Target, bacterial MutT protein: MEFRQTQNNTVQYAAAGGVVVRGGRVLVLRRPSKGEVRLPKGHIEPGESPDETALRETEEESGYGAADIESALGSQMVEFDHKGKHYIRTEHYFLMSLPDTPEVNTPRGEDQFLPDWLPWEEALSQLTFEAEREWVRRARRVIG

Starting design, an 83-residue minibinder: SYRFRLIIPASLAVIDNGFSPDDFDPDDPDDRERLRQKLEDRGAVDVEFRDDGTIVVEQDYRDANGNVVPGAAPDLTDRELDR

Folding the sequences together gives this model.
Amino acid sequence: MEFRQTQNNTVQYAAAGGVVVRGGRVLVLRRPSKGEVRLPKGHIEPGESPDETALRETEEESGYGAADIESALGSQMVEFDHKGKHYIRTEHYFLMSLPDTPEVNTPRGEDQFLPDWLPWEEALSQLTFEAEREWVRRARRVIG
Amino acid sequence: SYRFRLIIPASLAVIDNGFSPDDFDPDDPDDRERLRQKLEDRGAVDVEFRDDGTIVVEQDYRDANGNVVPGAAPDLTDRELDR
């Protein structure tokens, strides 16, 4: 290893998210500032398990705080380059559910996510990123 | 265009691509070729089977309309990178 190297451009992190279902519809988060449609997801914080992260990030980003974990959908790694750095993300996703009349809180923080509930085919056509579309397909397969 | 790699458990990739686990041996070269062909038909530009039971799939970034996504790392957020 080179001494005092400051050019380690690799970032590794773990994240967790959810495919949240209610009444045959899937929760998506619209981000008007970037024109994106996303699933709930965020960093796993110290001391958190991936399922705790999925629940917390769902509440923080959408305002829905009473979701249940139905099952783990699995994990995968994603590698990509961005602005001279190499990223390696391990991501864990969960199938989650809410009752038909869920309690809704105000989303916390500064984010600009607007939650929406879409039928499966609409979620698959509108989600911006292929990796998140695949998690939705996996969730639909588990439900049957 | 930008490319990214997915590193997926072989058991999950098999099911994702419509194979029955009962009819697929991830160590069999013929079965690997069947899965590779499916992945390439779906847009994979490279597929590597690793000894640790994972499959590495290299793909271009594309949006739901099939267009190359502008910018890098399209599913990054400031919160995901904040430590």

The site combines a strand edge, a charged helix and a cluster of basic and aromatic residues. Binder R5 and I7 pair through their backbones with target E79 and M77, while binder L12, I15 and D16 lie against target R138 and R141. From a binder loop, D75 reaches target K41 and R89. All structures and effects on binding here are computed, not measured. Each candidate makes one replacement in the running best, initially the starting design.

## Candidate 1: D16E

D16E is predicted to diminish binding greatly. In the binder's first helix, D16 forms salt bridges with target R138 and R141, close to the acidic E134. With glutamate, the binder has no reliable placement. Since the charge is unchanged, side-chain length probably matters here.

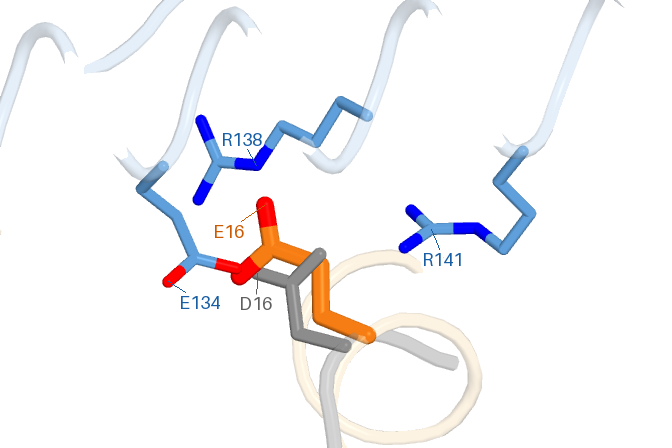
D16E laid onto the earlier pose, with the old side chain gray, the new one orange, and target E134, R138 and R141 blue. The close-ups each come from a single predicted structure, whose polar contacts are dashed; only those that persist from model to model count as bonds in the text.

## Candidate 2: P74Y

With P74Y, predicted affinity falls steeply. The binder's loop proline only grazes target F129, yet the tyrosine variant cannot be placed with confidence. Proline restricts backbone rotation, so its value may lie in positioning its neighbor D75.

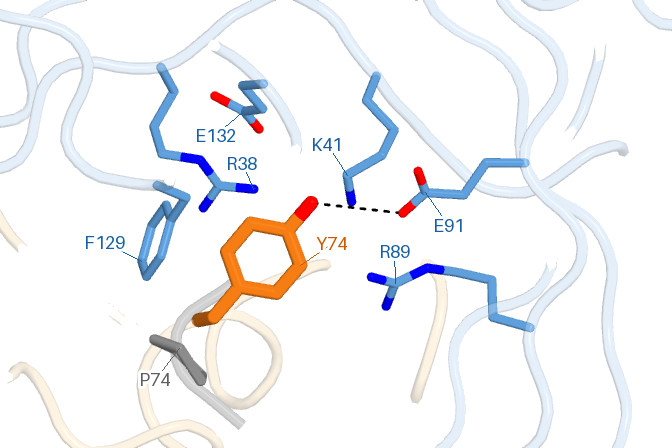
P74Y with target R38, K41, R89, E91, F129 and E132.

## Candidate 3: I8H

I8H brings a large predicted loss. On the binder's first strand, I8 makes only marginal contact with target Q76 and R138. Histidine adds a hydrogen bond to Q76, but the pose shifts and binder D16 stops packing against R138. The rearrangement apparently costs more than the new contacts, including binder L6 against target A131, can repay.

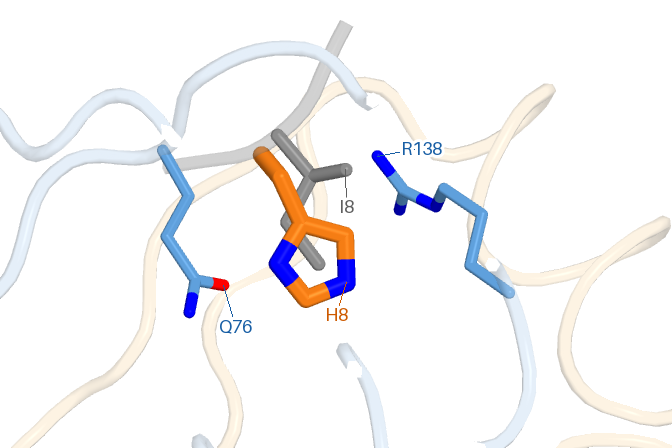
I8H with target Q76 and R138.

## Candidate 4: P74L

P74L is predicted to destabilize the complex severely. As with tyrosine, light contact with target F129 gives way to an uncertain pose. That aliphatic and aromatic side chains fare alike supports a role for proline in shaping the loop.

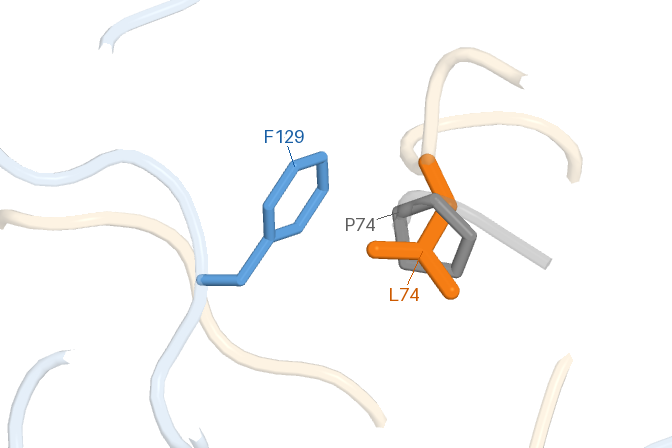
P74L laid onto the earlier pose, beside target F129.

## Candidate 5: A73R

With A73R, predicted affinity rises. Alanine in this binder loop merely brushes target F80 and D81, whereas arginine reaches a salt bridge with target E36. Binder P74 also gains contact with target H82, and binder T77 with target K41 and H43. These additions seem to outweigh repulsion from nearby target R31 and R38. A73R is carried forward in the running best.

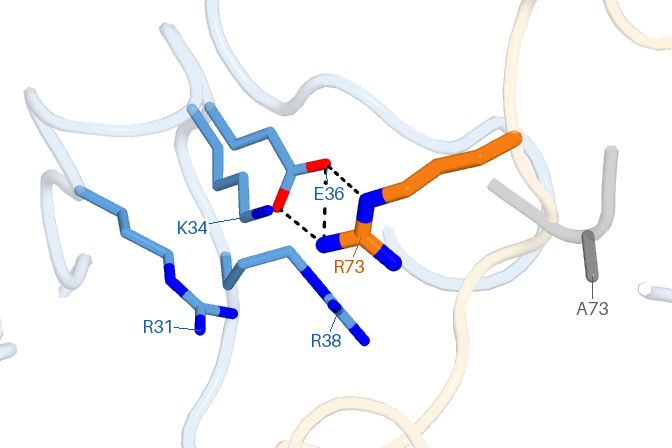
A73R with target R31, K34, E36 and R38, the old binder laid onto the new pose.

## Candidate 6: I7T

Predicted affinity is much lower with I7T. Threonine keeps the backbone pairing and packing with target M77 but gives up isoleucine's packing against target E79. Binder T77 also loses its packing against target K41. Strand pairing alone appears insufficient without a larger nonpolar side chain lying across it.

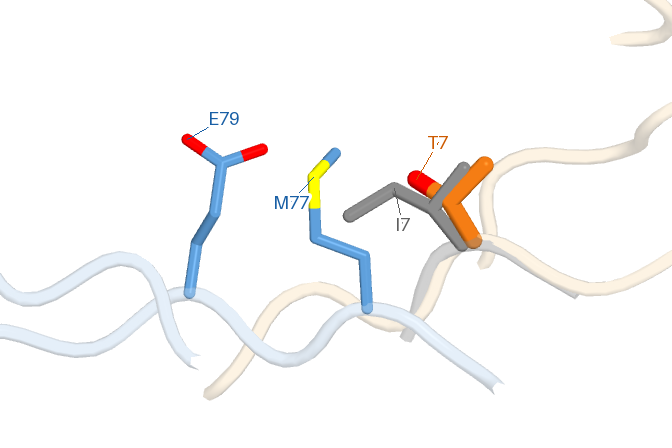
I7T with target M77 and E79.

## Candidate 7: D75R

D75R is predicted to diminish binding sharply. Binder D75 holds target K41 and R89 through salt bridges and backbone hydrogen bonds, and rests against target F129. The variant adopts a different pose, with arginine against target E130. The basic cluster probably repels the reversed charge.

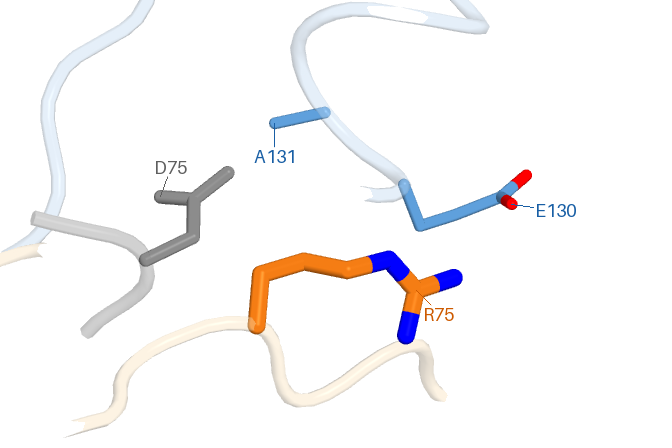
D75R with target E130 and A131, the old binder laid onto the new pose.

## Candidate 8: P9R

P9R gives a predicted loss. Proline on the binder's first strand scarcely meets target S75, and arginine finds no lasting partner. Binder I8 gains packing against target Q76, but binder R62 loses a backbone hydrogen bond with target R133, and binder T77 its packing against target K41. The effect may therefore be indirect.

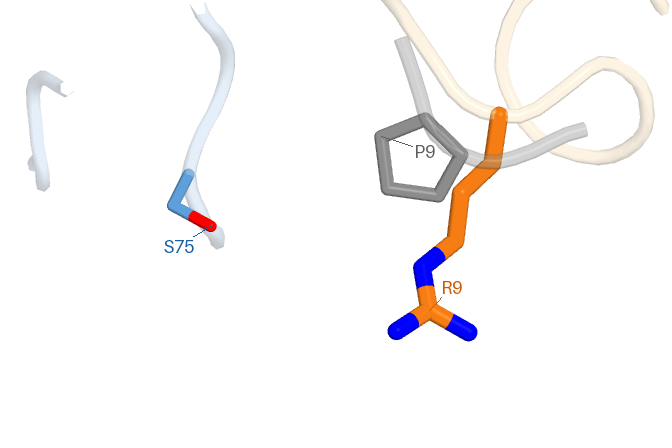
P9R beside target S75.

## Candidate 9: Y2N

Y2N is predicted to stabilize the complex. Neither residue makes steady contact with the target. Elsewhere, binder T77 trades its contacts with target K41 and H43 for a hydrogen bond to target Y13, but this does not clearly explain the result. The running best now carries Y2N/A73R.

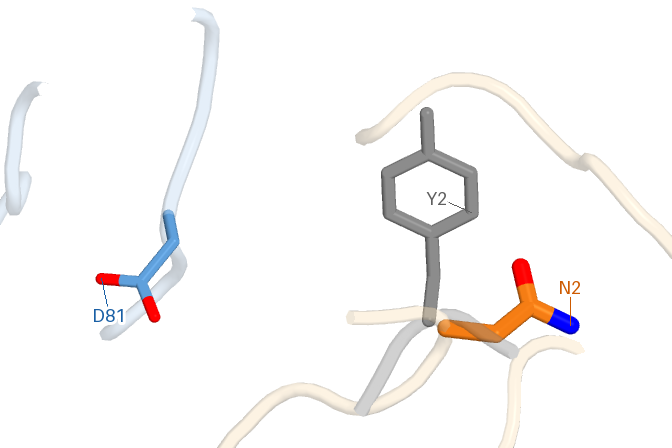
Y2N with target D81.

## Candidate 10: D75I

Predicted affinity falls a long way with D75I. In the running best, D75 forms salt bridges with target R38, K41 and R89. Isoleucine instead lies against target F80 and makes a backbone hydrogen bond with R38. The pose shifts, and binder R73 loses its bridge to target E36. Together with D75R, this suggests that the position needs a negative charge.

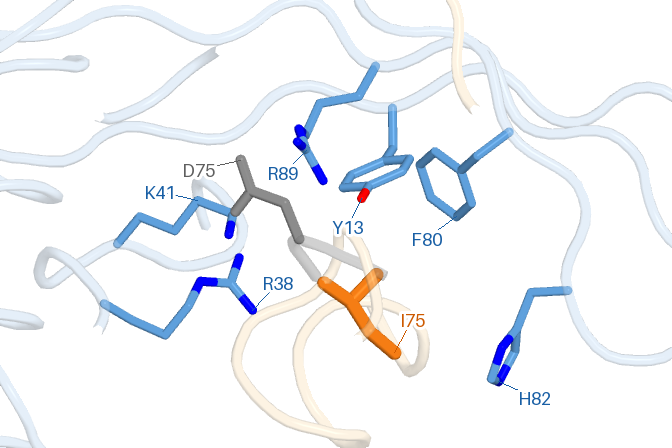
D75I with target R38, K41, F80 and R89, the old binder laid onto the new pose.

## Candidate 11: L12P

L12P is predicted to destabilize the complex greatly. Leucine's packing against target R138 gives way to a backbone hydrogen bond with target R141, and binder I15 no longer rests on R141. Proline lacks the amide hydrogen used in helical bonding, so it may distort the first helix as well as remove nonpolar surface.

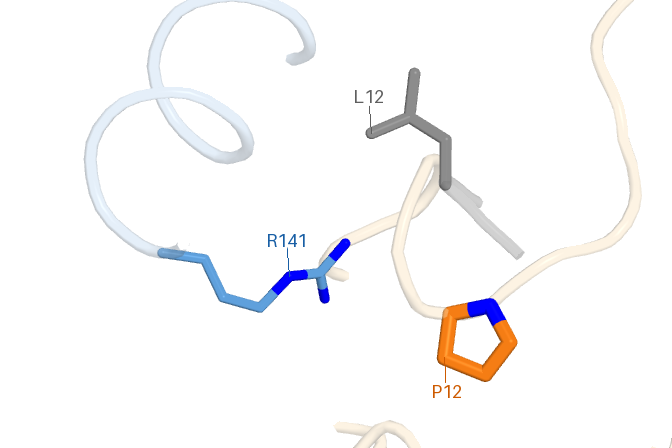
L12P beside target R141, the old binder laid onto the new pose.

## Candidate 12: R79A

With R79A, predicted affinity is lower. From the binder's third helix, R79 lies against target H43 and forms a salt bridge with target E45. Alanine only skims target F3, and binder D78 now sits near the like-charged target D111. Both the reach and the charge of arginine probably help.

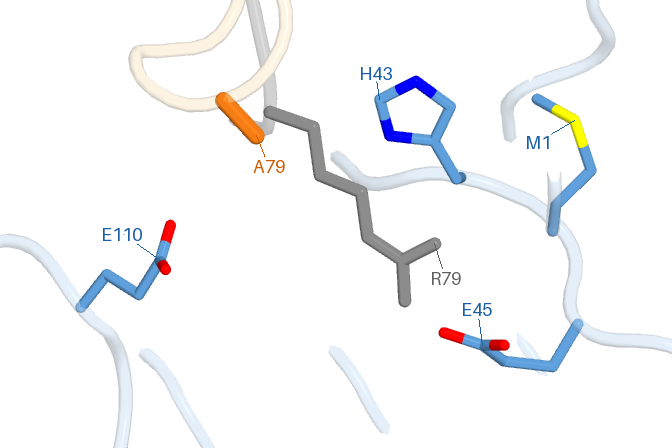
R79A with target M1, H43, E45 and E110.

## Candidate 13: E80R

E80R is predicted to diminish binding. Binder E80 rests against target Y87, whereas arginine makes only glancing contact with target H43 and E45. The neighboring binder R79 also loses its salt bridge to E45, which may account for part of the cost.

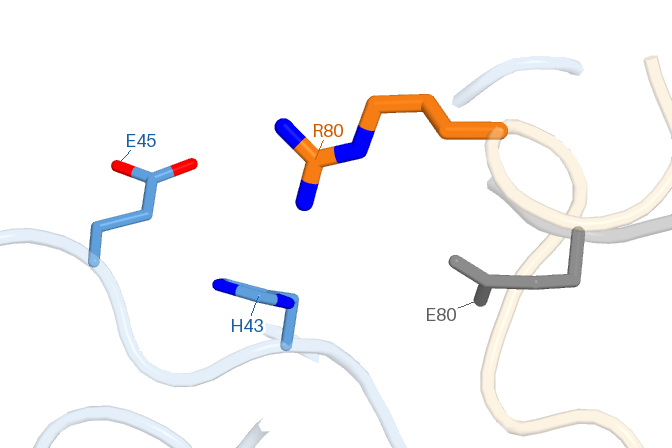
E80R with target H43 and E45, the old binder laid onto the new pose.

## Candidate 14: L6F

Predicted affinity falls with L6F. Phenylalanine keeps leucine's contact with target V78 and adds target A131, while binder F4 meets target F80. However, binder R62 and D63 lose backbone hydrogen bonds with target R133, and binder A64 leaves target S125. Extra bulk on the strand seems to come at this loop's expense.

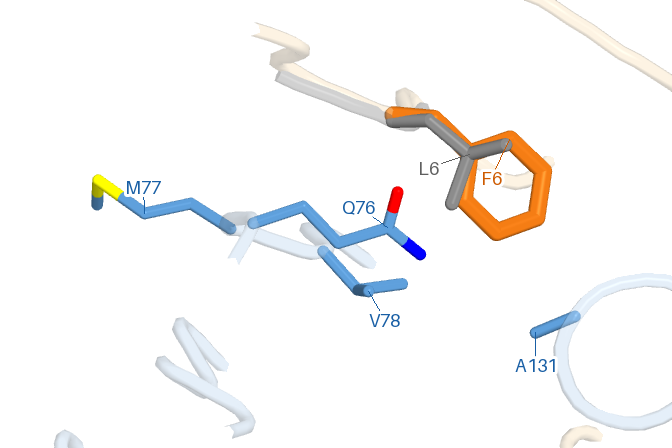
L6F with target Q76, M77, V78 and A131.

## Candidate 15: E80S

E80S results in a predicted loss. Serine has no stable target contact to replace glutamate's packing against target Y87, and the bridge from binder R79 to target E45 again disappears. Since serine and arginine share this effect, E80 may help hold its neighbor in position.

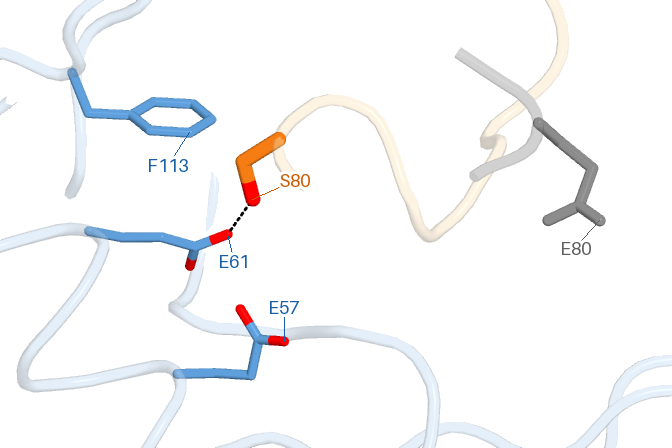
E80S with target E57, E61 and F113, the old binder laid onto the new pose.

## Candidate 16: R73A

R73A, which restores the original alanine, is predicted to destabilize the complex. The salt bridge to target E36 gives way to faint contact with target F129. The pose shifts, and binder T77 loses contact with target Y13 and G42. Arginine thus appears to anchor the loop with N2 present too.

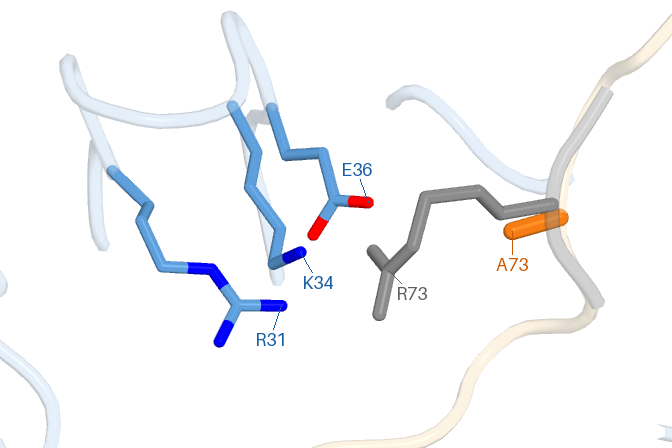
R73A with target R31, K34 and E36.

## The resulting design

The best design overall is Y2N/A73R, with a confidently modelled interface and much higher predicted affinity than the start.

Final sequence: SNRFRLIIPASLAVIDNGFSPDDFDPDDPDDRERLRQKLEDRGAVDVEFRDDGTIVVEQDYRDANGNVVPGARPDLTDRELDR

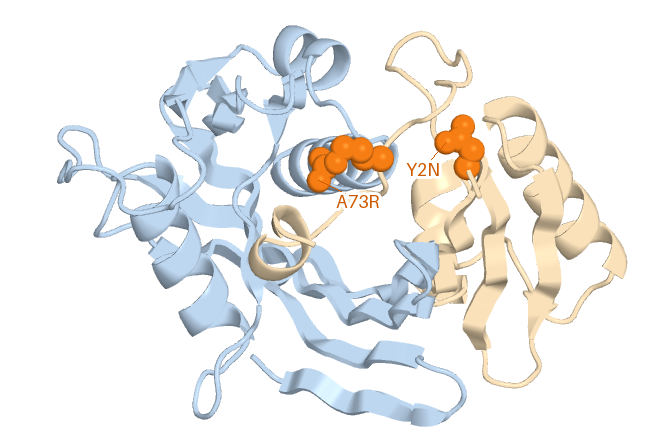
The final complex, with the target pale blue, the binder pale orange and the Y2N/A73R side chains as orange spheres.

The predictions favor a binder strand paired with target M77 and E79, carrying leucine at position 6 and isoleucine at 7. Against target R138 and R141, they favor a helix presenting nonpolar L12 and the short acidic D16. In the binder loop, the preferred residues are R73 to reach target E36, P74, probably for its shape, and D75 to meet target R38, K41 and R89. In the following helix, binder R79 suits target H43 and E45, and binder E80 suits target Y87. Asparagine is favored over tyrosine at binder position 2, for no evident reason.

The predictions weigh most heavily against replacing binder P74, removing the charge of D75, lengthening D16, putting proline at 12, or placing polar residues at 7 and 8. They also disfavor phenylalanine at 6 and arginine at 9. On this target, an added contact is seldom predicted to help if it unsettles those already in place.